# Reading a minibinder interface with a Fic/DOC family protein

The target is a Fic/DOC family protein from Gammaproteobacteria.

Target sequence: MNQAKTWECLFQLVTSGAFAFTKDIALKLHHIAGEEEALEWGKFRSGYVSITGSDDQPPGPDELETRWQAVQDLVEKEPDIYDRAITAFLQMARNQFFWDVNKRMGRFMMNGILLDHGYPIINVPAKRQQEFNALMLDFYSDNNMQPMNEFLRSCMNELLIKNFQLDLHR

Starting binder: SDDDDDDSSSSREQQKRLVKQLLPVLLRIMRSSGSGGHISESDLEEIRSIMKKMPPEIAARTFGSLLEAIFQ

Predicted starting complex, target first:
């Protein structure tokens, strides 16, 4: 419900040319994605959170503005579009800017970057979720993006293409 | 004609335009399917028309991955 509405908003932002990796766009999307699922939505969290299964402590709420600017700077200087999008996802997930739906928000911003540049999106298939979770726990601990970058690039869903029986040749 | 098939700048702009054409069709599918994921024949033909204008591997990855992400 929130997820479908958030995809709708993201597609409209990309189609109109208004998508960018900025705080304002992230808050706009979280206003939809977090509605009635997070303690507060459409804004950065006002309290402390933890990551299930990790001892790593996300930043306090008074650090979030500075942390957002650091992530935005890191994302903007990455020249490879897939590396840029994956960095956005990973750093948003690790910083936990919101009370809830932080991985979903990271995915929306990652795939918004990809769509905005005309690239295929990344999705983690359900059958690979356990591998994803294990690698994310390592990433939360050491902030080493390389294993998750390789994993995310390896995620393709050729089965959906076959199931739709699309003519990919003329 | 001055078009370059292989030039990154011109090809990238064309891919952006084609993605923008695909997104409204995907929105329509999302709104009509609810939880079932049903795609009408007219939607399929519109998708095929757009995808024929893209490199096949880009088209397949974009469409397939988006549908999986939306419906998971």
């Amino acid at each position: 419900m929130n997820q479908a509405k958030t995809w709708e908003c993201l597609f409209q932002l990309v189609t109109s040319g208004a998508f960018a990796f900025t705080k304002d766009i992230a808050l706009k999307l979280h206003h939809i994605a977090g509605e009635e699922e997070a303690l507060e939505w459409g804004k950065f969290r006002s309290g402390y959170v933890s990551i299930t299964g990790s001892d790593d402590q996300p930043p306090g709420p008074d650090e979030l503005e500075t942390r957002w600017q650091a992530v935005q700077d890191l994302v903007e200087k990455e020249p490879d579009i897939y590396d840029r999008a994956i960095t956005a996802f990973l750093q948003m997930a690790r910083n936990q800017f919101f009370w809830d739906v932080n991985k979903r928000m990271g995915r929306f911003m990652m795939n918004g970057i990809l769509l905005d540049h005309g690239y295929p999106i990344i999705n983690v298939p359900a059958k690979r979720q356990q591998e994803f979770n294990a690698l994310m726990l390592d990433f939360y601990s050491d902030n080493n993006m390389q294993p998750m970058n390789e994993f995310l690039r390896s995620c393709m869903n050729e089965l959906l293409i076959k199931n739709f029986q699309l003519d990919l040749h003329r | 004609s001055d078009d370059d098939d292989d030039d990154s700048s011109s090809s990238r702009e064309q891919q952006k335009r084609l993605v923008k054409q695909l997104l409204p069709v995907l929105l329509r599918i999302m709104r009509s399917s609810g939880s079932g994921g049903h795609i009408s024949e007219s939607d399929l033909e519109e998708i095929r028309s757009i995808m024929k204008k893209m490199p096949p591997e880009i088209a397949a990855r974009t469409f397939g991955s988006l549908l999986e992400a939306i419906f998971q």

Nothing here is measured in the laboratory: all structures and binding effects are computational predictions.

## Along the binder's first helix

Q: The starting binder is the first template, the design each variant builds on and is compared with. Its Lys16 rests against target His117, and its Leu27 against target Glu8 and Phe11. What does Lys16Glu + Leu27Lys do?

A: The modelled interaction gets weaker, and no reliable pose emerges. A charged lysine may suit Phe11's ring poorly, though either substitution could be responsible.

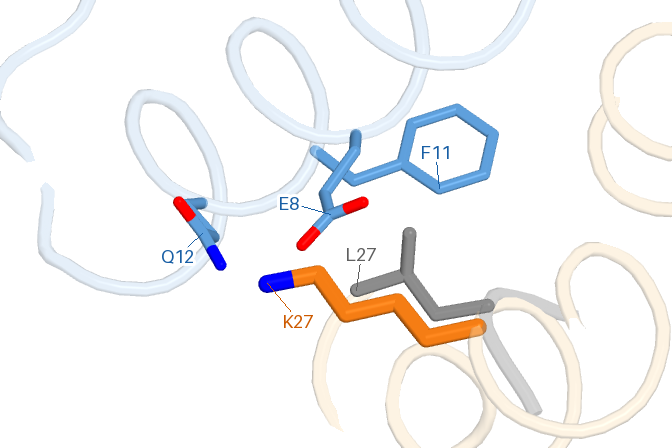
Leu27Lys overlaid on the template's pose near target Glu8, Phe11 and Gln12, with the old side chain gray, the new one orange and target residues blue. Dashes in these pictures mark polar contacts in a single prediction; the description keeps to bonds found in a majority of the models.

Q: Binder Gln15 grazes target Gly118, while Gln72, at the binder's far end, hydrogen-bonds to target Asn123. How does Gln15Glu + Gln72Arg fare?

A: It is predicted to be harmful, leaving the binder's placement uncertain. Both neutral amides become charged, which could disturb the Asn123 bond or the approach to Gly118.

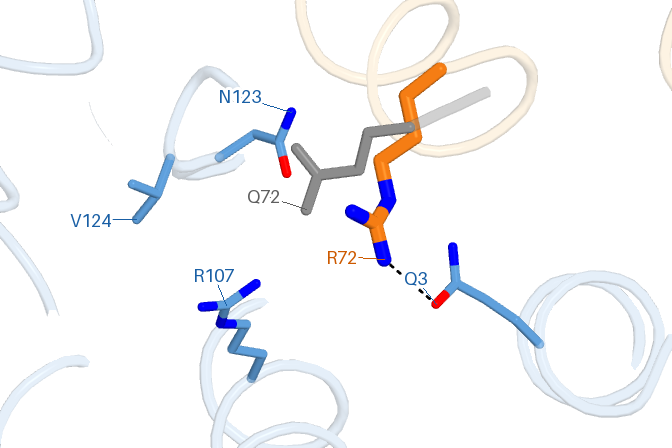
Gln72Arg with target Arg107, Asn123 and Val124.

Q: Binder Met30 lies against target Ala4, Trp7 and Phe11, and Arg48 skims target Asp167. What about Met30Leu + Arg48Asn?

A: The pair is predicted to be harmless, but is not kept. Leu30 retains only Ala4, Asn48 brushes target Asp167 and Leu168, and binder Lys20 gains target Val14. Methionine's reach to the aromatic rings seems dispensable in this combination.

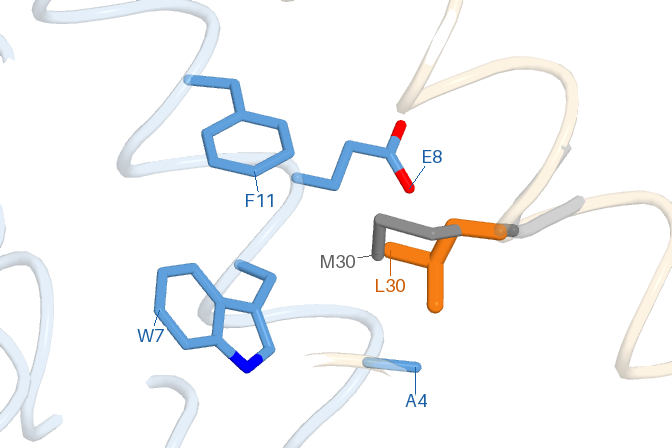
Met30Leu with target Ala4, Trp7, Glu8 and Phe11.

## The target's loop around Gly118

Q: Binder Arg12 hydrogen-bonds to the target's His117 backbone and to Tyr119, which it also leans on. Binder Leu67 meets target Phe164. What follows from Arg12Asn + Leu67Phe?

A: The modelled interaction stays about the same, as does the template. Asn12 only grazes His117, while Phe67 keeps Phe164. Binder Leu23 gains target Thr15, but binder Met30 and Ala69 lose target Ala4 and Asn123, respectively. Arginine's hydrogen bonds may be dispensable, or other changes may offset their loss.

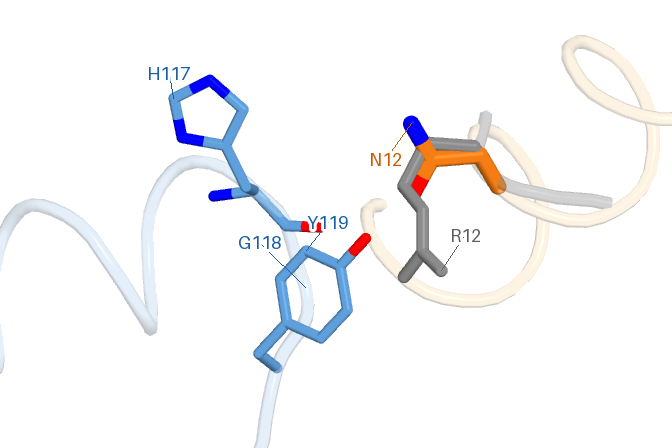
Arg12Asn with target His117, Gly118 and Tyr119.

Q: Binder Val19 sits against target Gly118, in the loop that Arg12 contacts. What happens with Arg12Leu + Val19Lys?

A: This variant is predicted to destabilize the complex, and its pose is unreliable. Leucine removes a polar group, and a long lysine may crowd the loop's backbone.

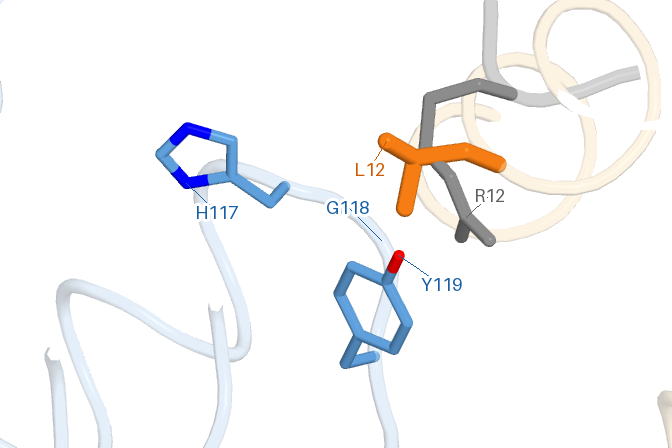
Arg12Leu overlaid on the template's pose near target His117, Gly118 and Tyr119.

## Around the binder's third helix

Q: Binder Ala60 touches target Ile161, while Ile39, in a binder loop, has no lasting target contact. What does Ile39Phe + Ala60Trp bring?

A: A weaker modelled interaction, with no dependable placement. Tryptophan may be too large for alanine's space, though Phe39 could also disturb the binder's fold.

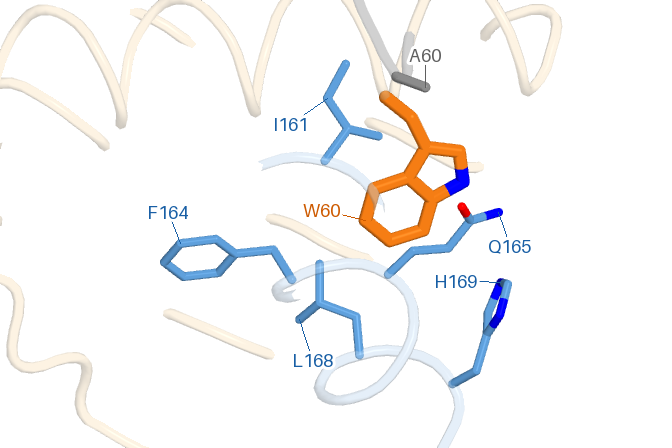
Ala60Trp with target Ile161, Phe164 and Gln165.

Q: Binder Glu68 lies along target Pro125 and Leu160, and Arg12 holds the His117 loop. How does Arg12Val + Glu68Asp compare?

A: It is predicted to be harmful, and the pose is unresolved. Aspartate keeps the charge but has one less carbon to lay against those nonpolar residues. Valine, which favors helices less than arginine does, may also contribute.

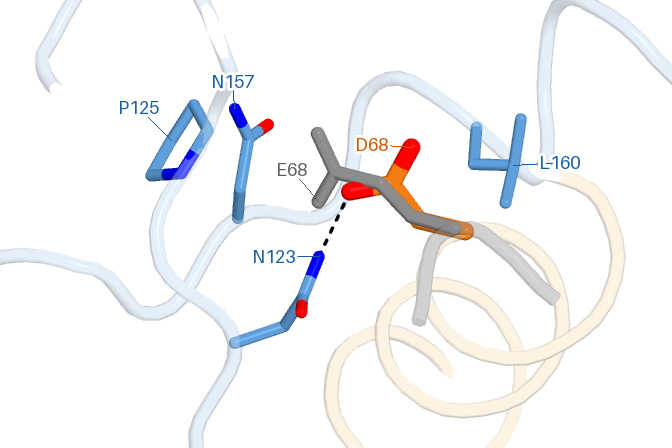
Glu68Asp with target Asn123, Pro125 and Leu160.

Q: Binder Ala69 nestles against target Trp7 and Asn123, near Gln72's hydrogen bond to Asn123. What comes of Ala69Glu + Gln72Tyr?

A: The modelled interaction weakens, with no trustworthy pose. Glutamate may bring too much size and charge beside Trp7, and tyrosine may not reproduce glutamine's bond.

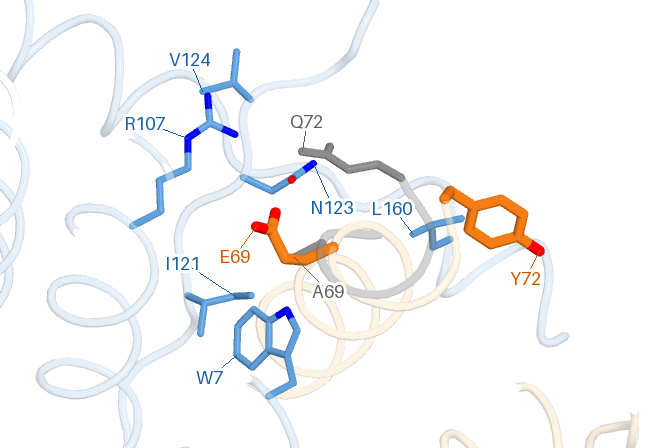
Ala69Glu + Gln72Tyr with target Trp7, Ile121 and Asn123.

Q: Binder Leu67 and Glu68 cover target Phe164, Pro125 and Leu160 between them. What is the effect of Leu67Asp + Glu68Lys?

A: The pair is predicted to destabilize the complex, and the binder finds no convincing position. Leucine and phenylalanine both offer Phe164 a nonpolar partner, which aspartate cannot. The charge reversal at 68 could matter too.

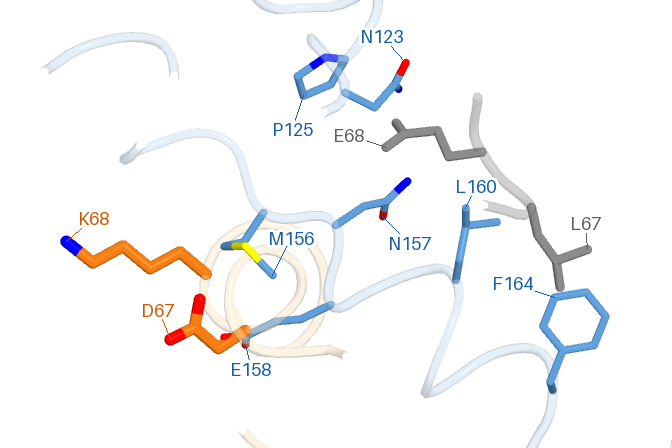
Leu67Asp + Glu68Lys overlaid on the template's pose near target Pro125, Leu160 and Phe164.

## Facing the target's first helix

Q: Binder Leu27 contacts target Glu8 and Phe11, whereas Ile39 makes no consistent target contact. What about Leu27Arg + Ile39Ser?

A: The prediction is that it is harmful, with the pose in doubt. Arginine could in principle pair with Glu8, but like lysine it may be a poor cover for Phe11. Ser39 might separately loosen the binder's fold.

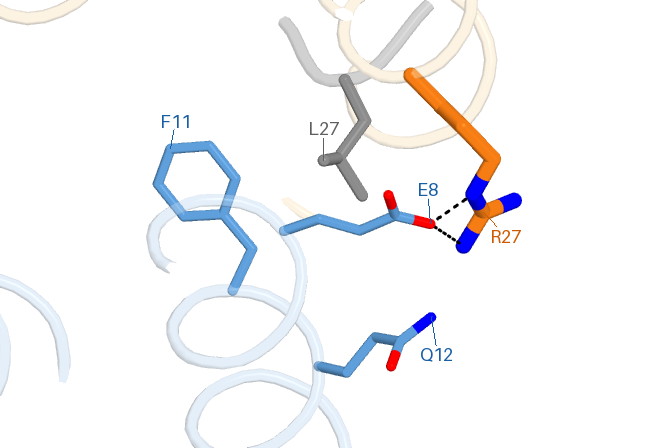
Leu27Arg with target Glu8, Phe11 and Gln12.

Q: Neither Pro24, in the binder's first helix, nor Leu44, in its second, touches the target consistently. What does Pro24Ala + Leu44Lys do?

A: The modelled interaction gets much stronger, and this variant becomes the template. Ala24 just reaches target Thr15, and Lys44 target Arg170. Binder Val19, Leu23 and Leu27 gain target Leu115, Thr15 and Gln12, respectively, while binder Met30 and Ala69 lose target Ala4 and Asn123.

Proline lacks the backbone hydrogen that a helix uses for bonding, so alanine may let the helix seat its neighbors better. The contribution of Lys44 cannot be separated.

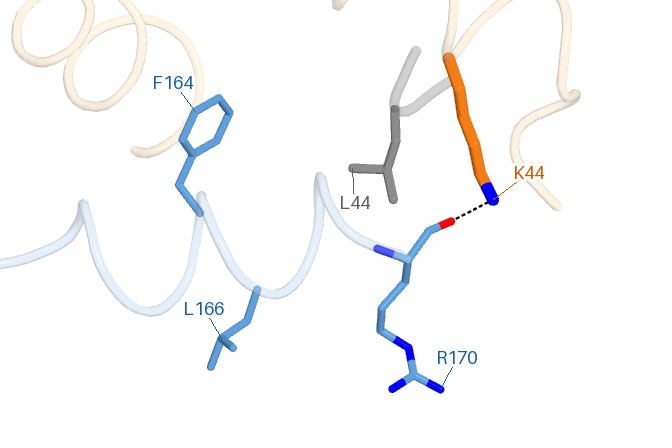
Leu44Lys with target Phe164, Leu166 and Arg170.

Q: Binder Arg12 now bonds to the backbone of target His117 and Gly118 and rests on Tyr119. Binder Leu23 meets target Phe11, Val14, Thr15 and Leu115. How does Arg12Val + Leu23Ile fare?

A: It is predicted to destabilize the complex. Val12 loses steady contact and Ile23 drops Val14, although binder Lys20 picks up Val14 and binder Gln15 bonds to the Gly118 backbone. Position 12 may prefer a polar residue, since asparagine is tolerated, but it is never changed alone.

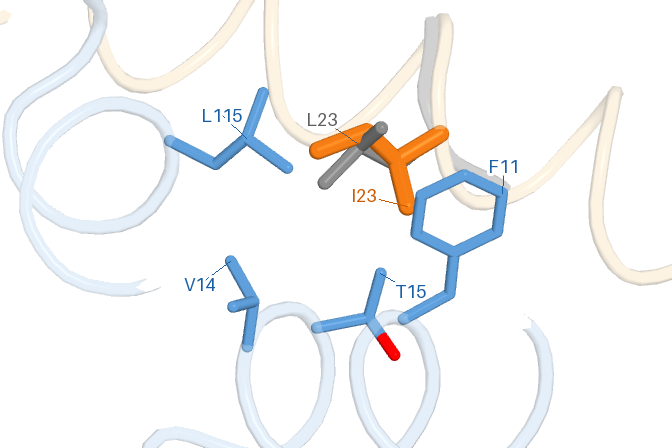
Leu23Ile with target Phe11, Val14, Thr15 and Leu115.

Q: Binder Lys20 lightly touches target Val14 and Thr15, and Leu66 sits among target Phe11, Leu115 and Ile121. What follows from Lys20Tyr + Leu66Lys?

A: The modelled interaction becomes far weaker, without a credible pose. Burying lysine's charge among three nonpolar residues is a likely cause, though the bulky Tyr20 may share the blame.

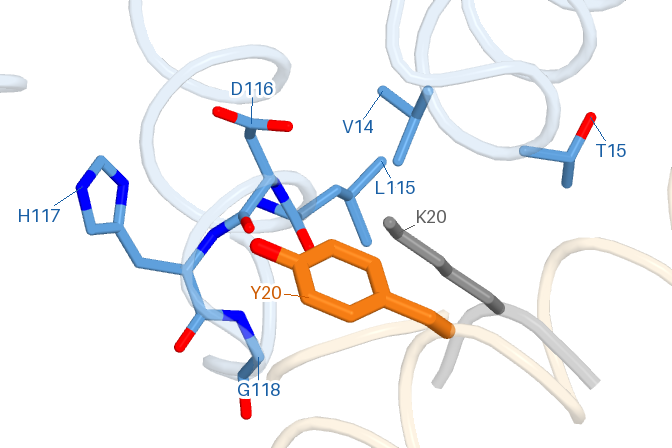
Lys20Tyr overlaid on the template's pose near target Val14, Thr15 and Asp116.

Q: Binder Leu23 spans target Phe11, Val14, Thr15 and Leu115, while Met51, in the second helix, contacts target Phe164 and Leu168. What happens with Leu23Val + Met51Leu?

A: The pair is predicted to be helpful and enters the template. Val23 keeps only Phe11 and Thr15, Leu51 has no lasting target contact, and binder Ser65 gains a hydrogen bond to the target's Ile121 backbone. The binder may settle differently, but the contacts do not readily explain the gain.

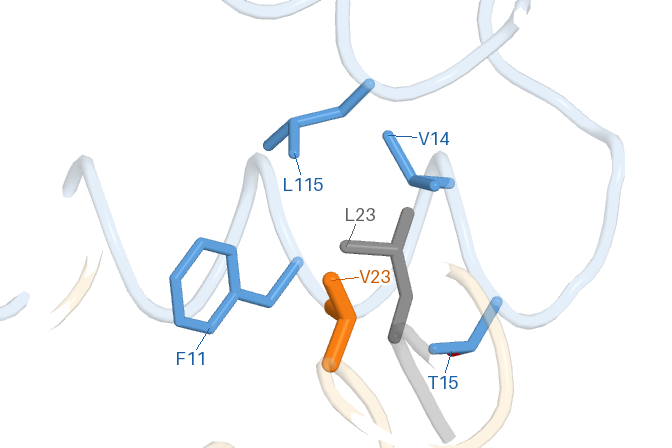
Leu23Val with target Phe11, Val14, Thr15 and Leu115.

Q: Binder Leu27 now lies across target Glu8, Phe11 and Gln12, and binder Arg31 hydrogen-bonds to that glutamine. What does Leu27Arg + Arg31Gln bring?

A: It is predicted to destabilize the complex severely, leaving no reliable pose. Every variant with a positive charge at 27 fares worse, suggesting a nonpolar preference, although each carries a second substitution. Here the shorter Gln31 may also miss Gln12.

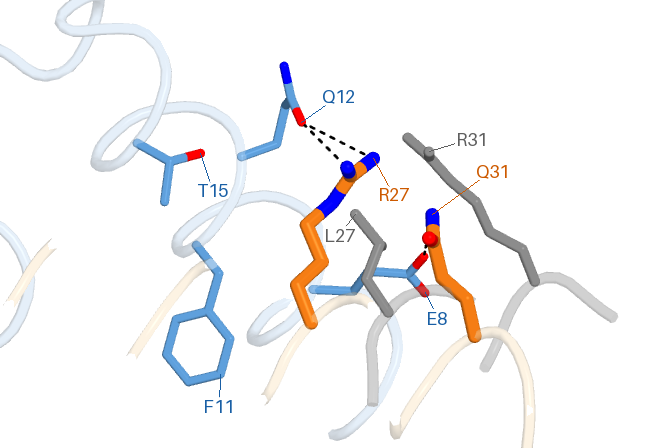
Leu27Arg + Arg31Gln with target Glu8, Phe11, Gln12 and Thr15.

## Beside target His117 and Gly118

Q: Binder Lys16 rests on target His117, and Val19 on target Gly118. How does Lys16Arg + Val19Thr compare?

A: The modelled interaction gets stronger, and both substitutions are kept. The pose shifts, and Arg16 forms a salt bridge with target Asp116, bonds to its backbone and lies along Asp116, His117 and Gly118. Thr19, close to valine in size, stays on Gly118. Arginine's broad charged tip plausibly suits this loop, though threonine may contribute.

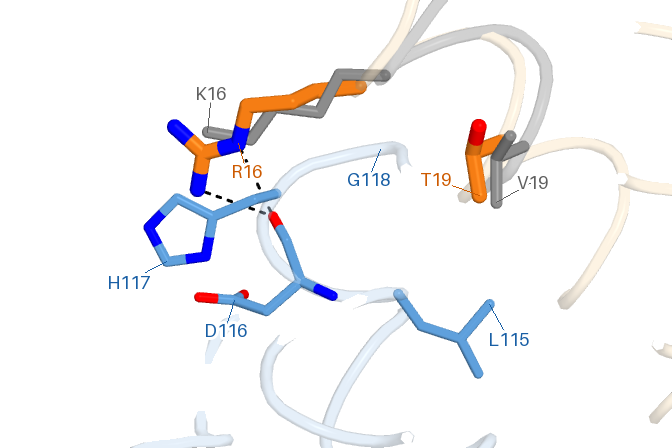
Lys16Arg + Val19Thr with target Leu115, Asp116, His117 and Gly118.

## The whole interface

The best design carries Lys16Arg + Val19Thr + Leu23Val + Pro24Ala + Leu44Lys + Met51Leu. Its pose is confidently predicted, and its modelled interaction is far stronger than the starting binder's.

Final binder: SDDDDDDSSSSREQQRRLTKQLVAVLLRIMRSSGSGGHISESDKEEIRSILKKMPPEIAARTFGSLLEAIFQ

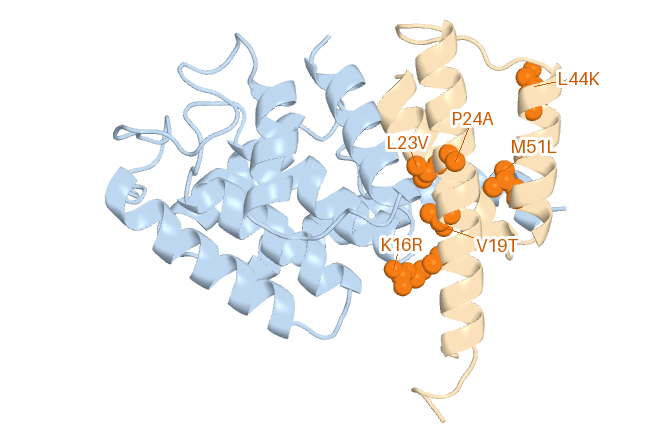
The final complex, with the target pale blue, the binder pale orange and side chains that differ from the start as orange spheres.

## What this target wants

The predictions favor nonpolar cover for target Trp7, Phe11 and Leu115, supplied by binder Val23, Leu26, Leu27, Met30, Leu66, Ala69 and Ile70. Small, helix-friendly Ala24 fits beside target Thr15.

Polar residues suit the edges. Binder Arg16 and Lys20 form salt bridges with target Asp116, while Arg12 and the compact Thr19 meet the adjoining loop. Binder Arg31 bonds to target Gln12, and Ser65 to target Ile121 and Asn123.

The predictions argue against charge at binder positions 27, 66, 67 and 69, bulk at 60, leucine or valine at 12, and proline at 24. Because substitutions always come in pairs, each of these preferences remains an inference.